A binding site made almost entirely of loops poses a mixed chemical problem. Aromatic and aliphatic side chains offer surface to bury, while the hydroxyls, charges and backbone groups between them need new partners if a binder displaces their water. The target here, a PPM-type phosphatase domain-containing protein from Prolixibacter, presents such a site to a 74-residue minibinder. All structures and binding outcomes described here are computed rather than measured.

Target sequence: MGKAEKHKYLGEKRKLSYITGSVKGIQRERNQDRVYILDEPGYHLFIIFDGVSSYPESYRYIETFMEFLEEYHHEWLGKEKNGLGQLLYLAYLHCRKTFVAGSTTISALFIPDEKQLPEMISIGDSRIYAFRRKNMVSLTEDDNVPEMPNILTRWVGHDYLSAEDFRPVEVAIDKQFLLCSDGFYSVMEQSHEAFYPTLKLPELERVREELHRLMEGNNSDDASYILVRMG

Starting binder: MEEKLLKIAGESKNPKAVKEGKRLVLMLMDQAKYGETLEVVREDGERVLFKDATPEERERLFVYILEQYLKKYQ

This is the structural model for those sequences.
């Protein structure tokens, strides 16, 4: 395709703003959470990775996954028919070929141009919440054992996922989304009366400052979030 | 242990539960092979590394995980 052809997007990039944070757990040697964001002319992609600590190379696995996304996202995203699922599945296959003994949860929120609905893919126990008028609701279901929630029943990094596991789910446009790892929402759930008003503060810099204060010294596990405000 | 877990998964009447249960069994076998920090919680609450647990304790944990998981298909 020559340079004479222009982008074939159906609509304009959606307006939004966002903040992020990531704090090493009190009991952790190294933060194995990662925040990954693509802020491109026609779309945004937001991902929380939570490295599975039982594998020795989860850090390297996540790095390899992100390197693939950085190199190839333009081949699949910013199109009339976006290939989020294919992109993430191919990243998974790439990591398999490199034989990196690591694993991660993935929670991804894709916000395309104005003519298309957002999509999400979530594997593991990281979460995506949507904010409604008077509450916040989880859009994701945890892949864990109900009575033993720290035991994952699905994650990215073993040989047994298929393309079906990376099938996107369309999500409605809401005023705001929160993506977070379990280290974040575990603390939030213990102090919901403090977190919810904080997440609703009008200035995102203020939200970031208060979230840091609420989290510091209270998260035993690595804690990470991305807060996305539409408009 | 794998054969027993696959049998348990295969006994489900829901075809999706059979498929997903057998996948979980394979994932648990992978976890047992490569997971250096996987832990077992004993009856007294003691946490031990999976590699230091008895074969009976390991099997009991994985049977329990599989059975709890399959309940979502009931």
């Amino acid at each position: 395709m020559g340079k004479a052809e222009k982008h074939k997007y159906l609509g304009e990039k959606r307006k939004l703003s966002y903040i992020t944070g990531s704090v090493k757990g009190i009991q952790r040697e190294r933060n194995q959470d990662r925040v990954y964001i693509l802020d491109e002319p026609g779309y945004h992609l937001f991902i929380i990775f939570d490295g599975v600590s039982s594998y020795p190379e989860s850090y390297r696995y996540i790095e390899t996954f992100m390197e693939f996304l950085e190199e190839y996202h333009h081949e699949w995203l910013g199109k009339e028919k976006n290939g989020l699922g294919q992109l993430l599945y191919l990243a998974y296959l790439h990591c398999r070929k490199t034989f990196v003994a690591g694993s991660t949860t993935i929670s991804a929120l894709f916000i395309p141009d104005e003519k298309q609905l957002p999509e999400m893919i979530s594997i593991g126990d990281s979460r995506i919440y949507a904010f409604r008028r008077k509450n916040m609701v989880s859009l994701t279901e945890d892949d864990n054992v109900p009575e033993m929630p720290n035991i994952l029943t699905r994650w990215v990094g073993h040989d047994y996922l298929s393309a079906e596991d990376f099938r996107p789910v369309e999500v409605a446009i809401d005023k705001q989304f929160l993506l977070c790892s379990d280290g974040f929402y575990s603390v939030m759930e213990q102090s919901h009366e403090a977190f919810y008003p904080t997440l609703k503060l009008p200035e995102l810099e203020r939200v970031r400052e208060e979230l840091h204060r609420l989290m510091e010294g209270n998260n035993s596990d690595d804690a990470s979030y991305i807060l996305v405000r539409m408009g | 242990m794998e054969e027993k877990l696959l049998k348990i998964a295969g006994e489900s009447k829901n075809p999706k539960a059979v498929k997903e249960g057998k996948r979980l069994v394979l994932m648990l076998m992978d976890q047992a092979k490569y997971g250096e920090t996987l832990e077992v919680v004993r009856e007294d609450g003691e946490r031990v590394l999976f590699k230091d647990a008895t074969p009976e304790e390991r099997e009991r944990l994985f049977v329990y995980i599989l059975e709890q998981y399959l309940k979502k298909y009931q």

In the starting model, the binder's helix 2 lies against target Y55 and the loop from T153 to Y160, and binder R23 forms a salt bridge with target D165. The binder loop that follows meets target S53, S54 and P56. Helix 3 reaches target V145, E147, M148, I151 and T153. Each round edits the running best, which at first is this design.

## Round 1: position 30

The edit is D to K at position 30, and the predicted hold on the target is far looser. In helix 2, D30 hydrogen-bonds to target Y55, whereas the lysine variant cannot be placed on the target with confidence. A long, positive side chain is probably a poor substitute for a short carboxylate that accepts hydrogen bonds. D30 stays.

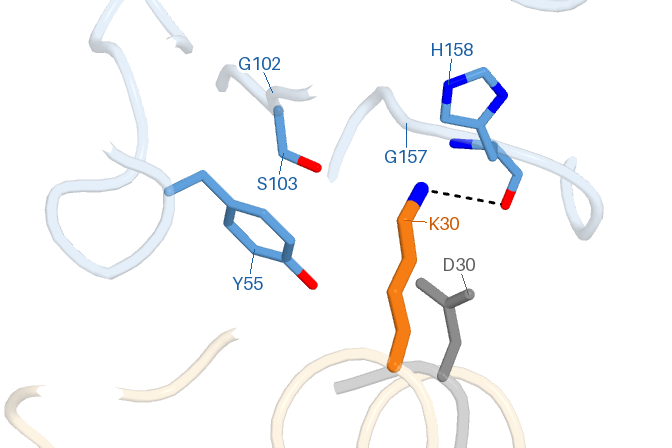
D to K at binder position 30, with the old side chain in gray, the new one in orange and target residues, including Y55 and H158, in blue. In every panel, a dashed line is a polar contact in that particular model; the discussion ignores those that don't recur across predictions.

## Round 2: position 24

Modeling suggests that with L to F at position 24, the binder gains affinity. Both side chains rest against target T153 from helix 2. Elsewhere, binder I65 picks up contact with target M148, and binder Y64 loses its hydrogen bond to target E147. The broader aromatic ring may fill the space beside T153 more fully, though the contacts alone do not establish this. F24 is carried forward.

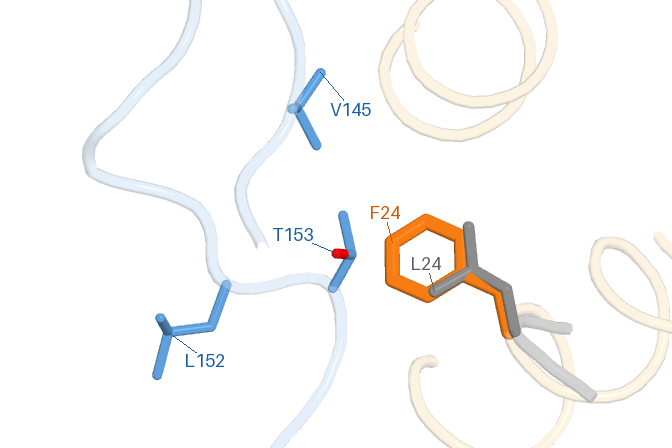
L to F at binder position 24, beside target V145, L152 and T153.

## Round 3: positions 34 and 64

Together, Y to K at position 34 and Y to K at position 64 are predicted to make the binder superior to the running best. In helix 2, Y34 lies against target Y55, V100 and A101, while K34 keeps only Y55. In helix 3, Y64 touches target M148, while K64 has no lasting partner.

Although direct contacts shrink, binder T37 gains hydrogen bonds to the backbone of target S53 and S54. Binder M27 also gains contact with target H158, as D30 loses contact with target Y160. Shedding bulky rings may let the binder settle more comfortably, but neither edit can be credited alone. Both are carried forward.

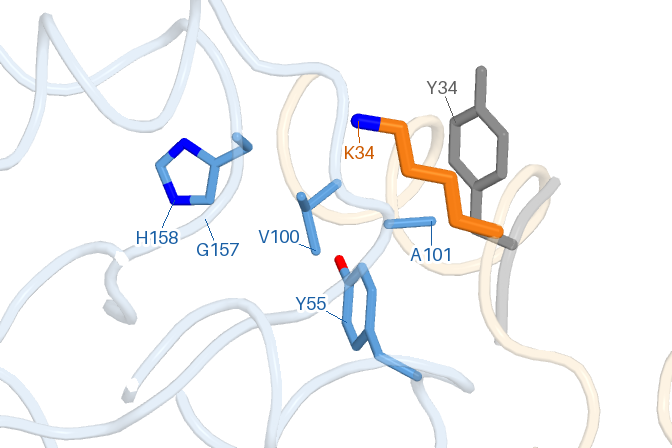
Y to K at binder position 34, near target Y55, V100 and A101.

## Round 4: position 30

With D to Q at position 30, the computed hold becomes much looser. D30 hydrogen-bonds to target Y55 and touches H158. Q30 keeps H158 but leaves Y55, reaching target Y160 and hydrogen-bonding to D159. Meanwhile, binder Q31 loses its hydrogen bonds to target S54 and Y55, and binder E36 loses its backbone bond to S54. The longer, neutral side chain seems to find new partners at the expense of the neighboring network. The edit is dropped.

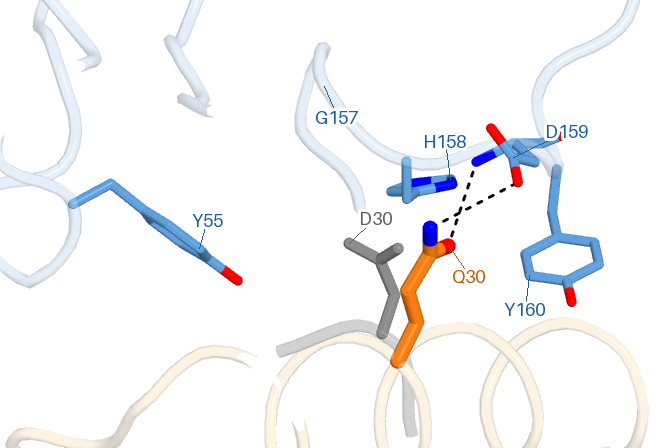
D to Q at binder position 30, with target Y55, H158, D159 and Y160.

## Round 5: position 68

Modeling indicates a large loss of affinity upon Q to F at position 68. From helix 3, Q68 lies against target V145 and M148 while hydrogen-bonding to E147 and the backbone of P146. No reliable bound arrangement emerges for the variant. A phenyl ring can cover nonpolar surface but cannot replace an amide's hydrogen bonds, which is a likely source of the loss. Q68 stays.

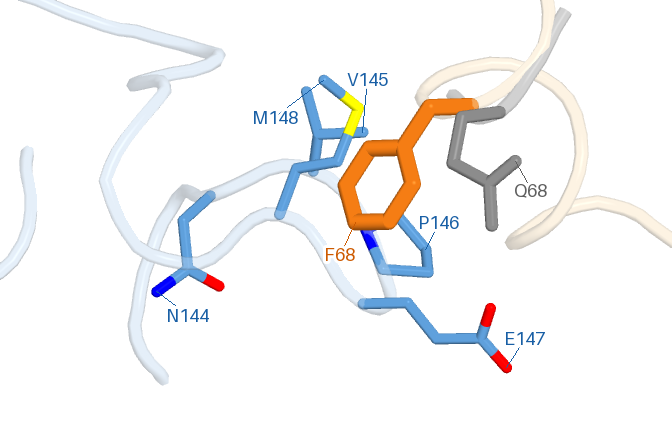
Q to F at binder position 68, laid onto the earlier design's pose beside target V145, P146, E147 and M148.

## Round 6: position 38

In predicted binding, L to M at position 38 leaves the binder inferior to the running best. Either side chain only grazes target S54, but with methionine the adjacent binder residue T37 loses its backbone hydrogen bond to S54. Branched leucine may support the shape of this binder loop better than flexible methionine does. L38 is retained.

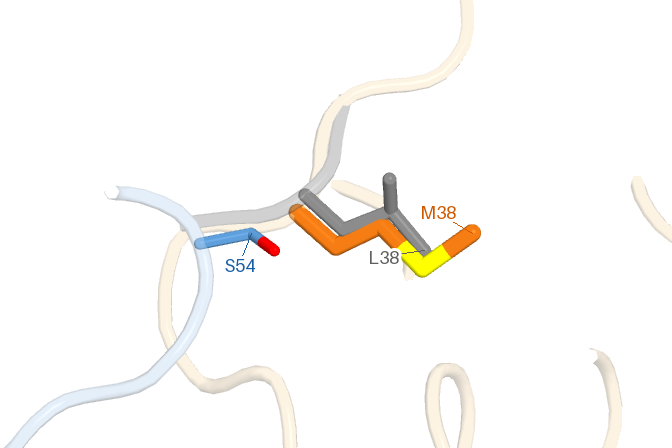
L to M at binder position 38, next to target S54.

## Round 7: position 27

The edit is M to R at position 27, and the modeled grip is far weaker. M27 extends from helix 2 to the rings of target W155, H158 and Y160. With arginine, the model finds no convincing complex. Methionine's pliable, sulfur-containing chain suits aromatic surroundings, whereas arginine is larger and probably costly to strip of water here. The running best is unchanged.

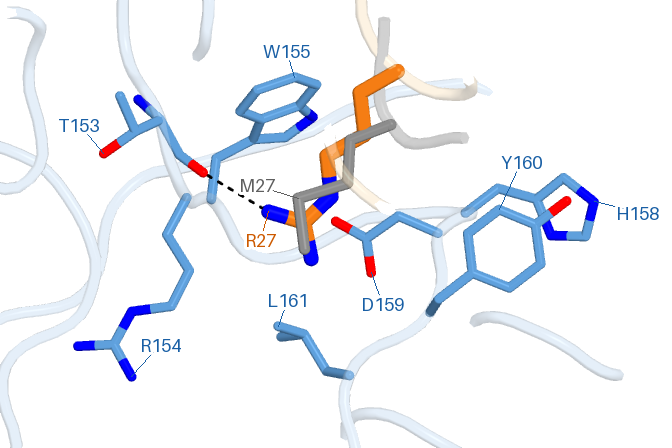
M to R at binder position 27, among target R154, W155, H158 and Y160.

## Round 8: position 34

The calculations suggest that K to V at position 34 costs the binder affinity. Valine still touches target Y55, and binder Q31 gains contact with target W155. However, the backbone hydrogen bond from Q31 to Y55 disappears, along with binder E36's contact with target P56 and binder T37's bond to target S53. Valine branches close to the backbone and is less at home in a helix than lysine, so it may disturb the turn into the loop. K34 stays.

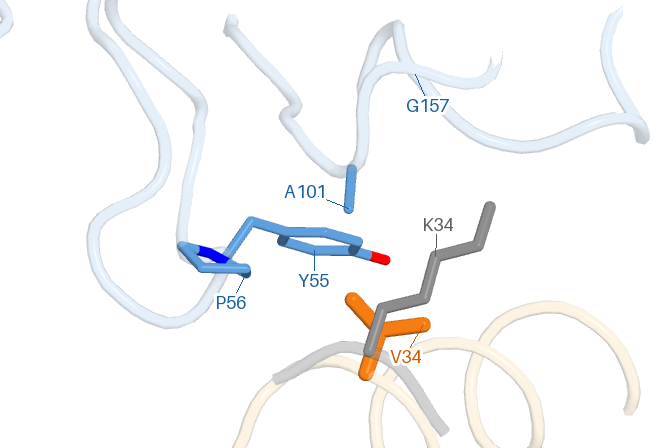
K to V at binder position 34, near target Y55, P56 and A101.

## Round 9: positions 34 and 36

Combining K to A at position 34 with E to F at position 36 is expected to give poorer binding than the running best. A34 keeps the contact with target Y55. In the binder loop, E36 pairs its backbone with target S54 and leans on P56, but F36 makes no persistent contact.

The backbone bond from binder Q31 to target Y55 and the bond from binder T37 to target S53 are again lost, despite new packing of binder Q31 on target W155 and binder L38 on target I151. The resemblance to round 8 hints that removing lysine contributes, though the two edits cannot be separated. Neither is kept.

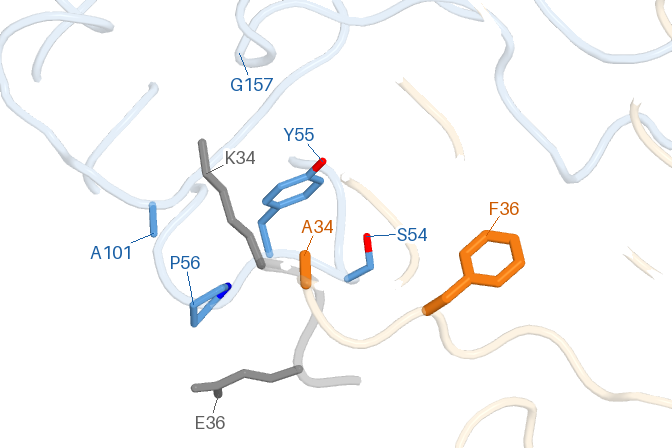
K to A at binder position 34 and E to F at position 36, with target S54, Y55 and P56.

## Round 10: position 24

Changing F to H at position 24 greatly loosens the predicted hold. In the running best, F24 covers target V145 and T153, while the histidine variant has no dependable placement. Since both leucine and phenylalanine support a modeled complex, this position probably needs a nonpolar side chain more than it needs a ring. F24 stays.

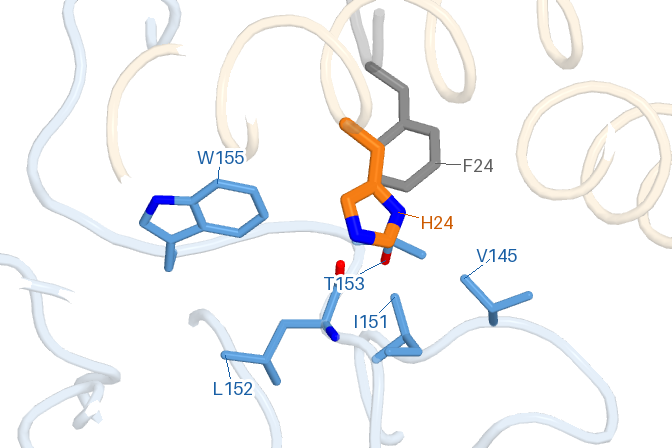
F to H at binder position 24, laid onto the earlier design's pose near target V145, I151 and T153.

## Round 11: position 37

Modeling suggests that affinity falls sharply upon T to Y at position 37. In the binder loop, T37 hydrogen-bonds to the backbone of target S53 and S54, whereas Y37 merely rests against S54. Binder D30 and Q31 also lose their hydrogen bonds to this target loop. Tyrosine has a hydroxyl too, but carries it on a large ring that likely prevents the close approach threonine allows. The edit is dropped.

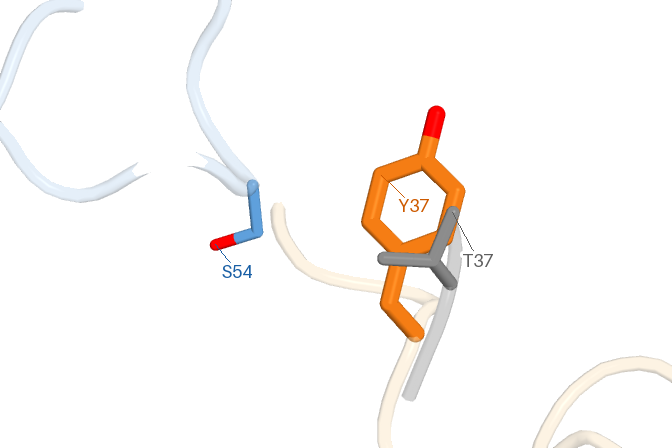
T to Y at binder position 37 beside target S54, with the old binder laid onto the new pose.

## Round 12: positions 27 and 31

M to E at position 27 with Q to A at position 31 makes predicted binding far inferior to that of the running best. Before the edits, M27 sits against target W155, H158 and Y160, and Q31, a helical turn away, hydrogen-bonds to target S54 and Y55. Afterward, the binder's placement is uncertain. Glutamate brings a charge to an aromatic patch and alanine removes a hydrogen-bonding amide, so either or both could be responsible. Neither is carried forward.

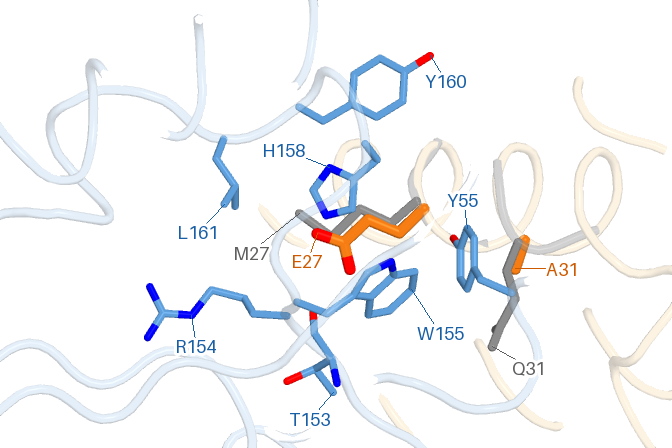
M to E at binder position 27 and Q to A at position 31, laid onto the earlier design's pose with target Y55, W155, H158 and Y160.

## Round 13: position 61

The edit is L to Y at position 61, and the predicted hold is tighter. L61, in helix 3, has no consistent contact with the target, while Y61 just brushes target M148 and I151. The longer side chain may shelter a little more nonpolar surface at the rim, but such light contact does not fully explain the gain. Y61 joins the running best.

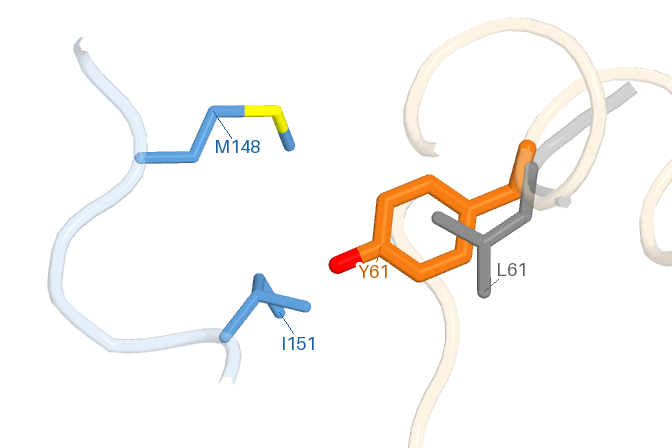
L to Y at binder position 61, near target M148 and I151.

## Round 14: positions 24 and 27

With F to L at position 24 and M to N at position 27, modeling points to a large drop in affinity. L24 keeps target T153 but gives up V145. N27 still touches target W155 and H158 and adds hydrogen bonds to H158 and the T153 backbone, yet no longer reaches Y160. Binder D30 also loses contact with target H158.

New hydrogen bonds must repay the cost of displacing water, and these apparently fail to offset the lost packing. Round 2 suggests that leucine bears part of the cost, leaving asparagine's share unknown. F24 and M27 stay.

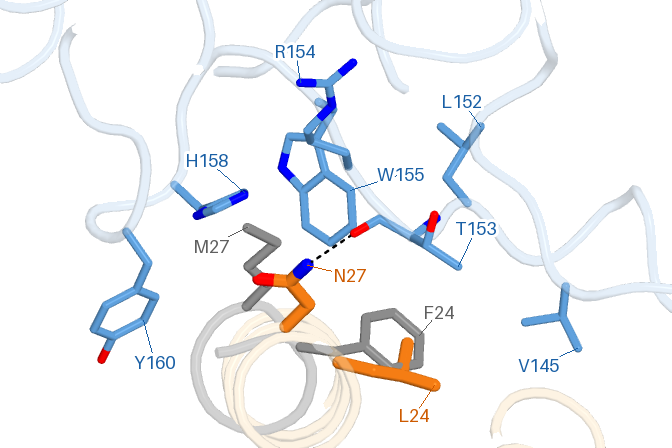
F to L at binder position 24 and M to N at position 27, with target V145, T153, W155, H158 and Y160.

## Round 15: positions 26 and 30

L to D at position 26 with D to H at position 30 is predicted to bind far less well than the running best. In helix 2, L26 lies against target Y160, which D26 hardly reaches. H30 keeps a hydrogen bond to target Y55 and adds others to H158 and the V100 backbone, but binder M27 loses its contact with H158. Reduced nonpolar cover on Y160, loss of the carboxylate at position 30 or crowding by histidine could each contribute. Both edits are dropped.

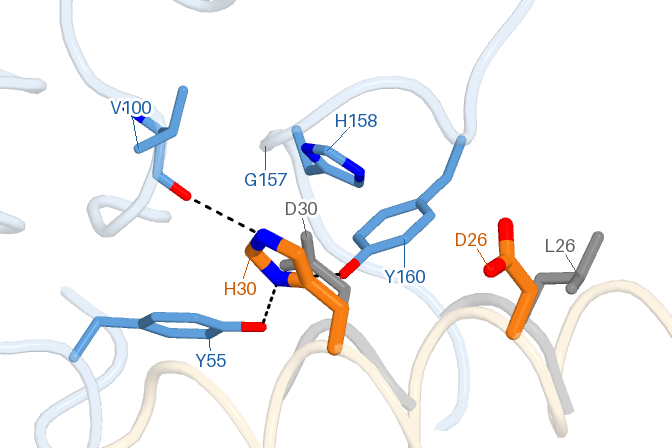
L to D at binder position 26 and D to H at position 30, with target Y55, V100, H158 and Y160.

## The resulting design

The best design overall carries L to F at position 24, Y to K at positions 34 and 64, and L to Y at position 61. Its predicted binding is far better than that of the starting design, and its interface is modeled with confidence.

Final binder: MEEKLLKIAGESKNPKAVKEGKRFVLMLMDQAKKGETLEVVREDGERVLFKDATPEERERYFVKILEQYLKKYQ

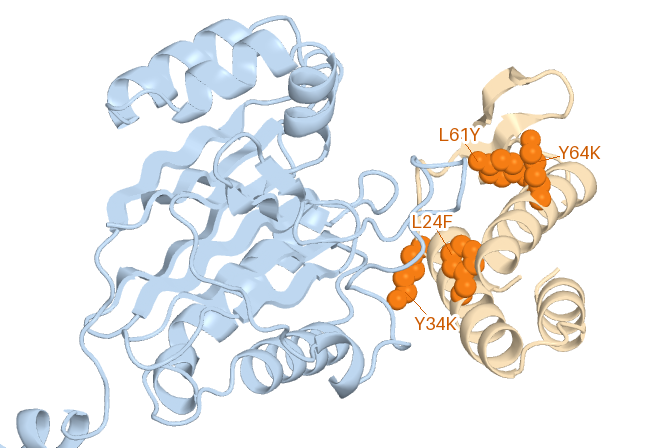
The whole final complex, with the target in pale blue, the binder in pale orange and side chains that differ from the start as orange spheres.

## What the predictions favor

On the binder's helix 2, the predictions favor nonpolar side chains facing the target's carbon-rich surfaces: F24 against V145 and T153, L26 against Y160, and M27 among W155, H158 and Y160. Binder R23 retains its salt bridge to target D165, and binder I65 and Y69 add packing from helix 3, although these three positions are untested.

Around that packing, they favor polar side chains of the appropriate length. Binder D30, Q31 and T37, with the backbone of E36, hydrogen-bond to the target loop from S53 to Y55, while the amide of binder Q68 suits target P146 and E147. At the binder's margins, lysine is preferred over valine at position 34, leucine over methionine at 38, and tyrosine over leucine at 61. K64 is supported only in combination with K34.

The predictions argue against charged or polar replacements in the nonpolar patch, longer side chains at position 30, and aromatic rings at 37 or 68. They also favor judging each edit across the whole interface, because a side chain can gain hydrogen bonds while its neighbors lose theirs.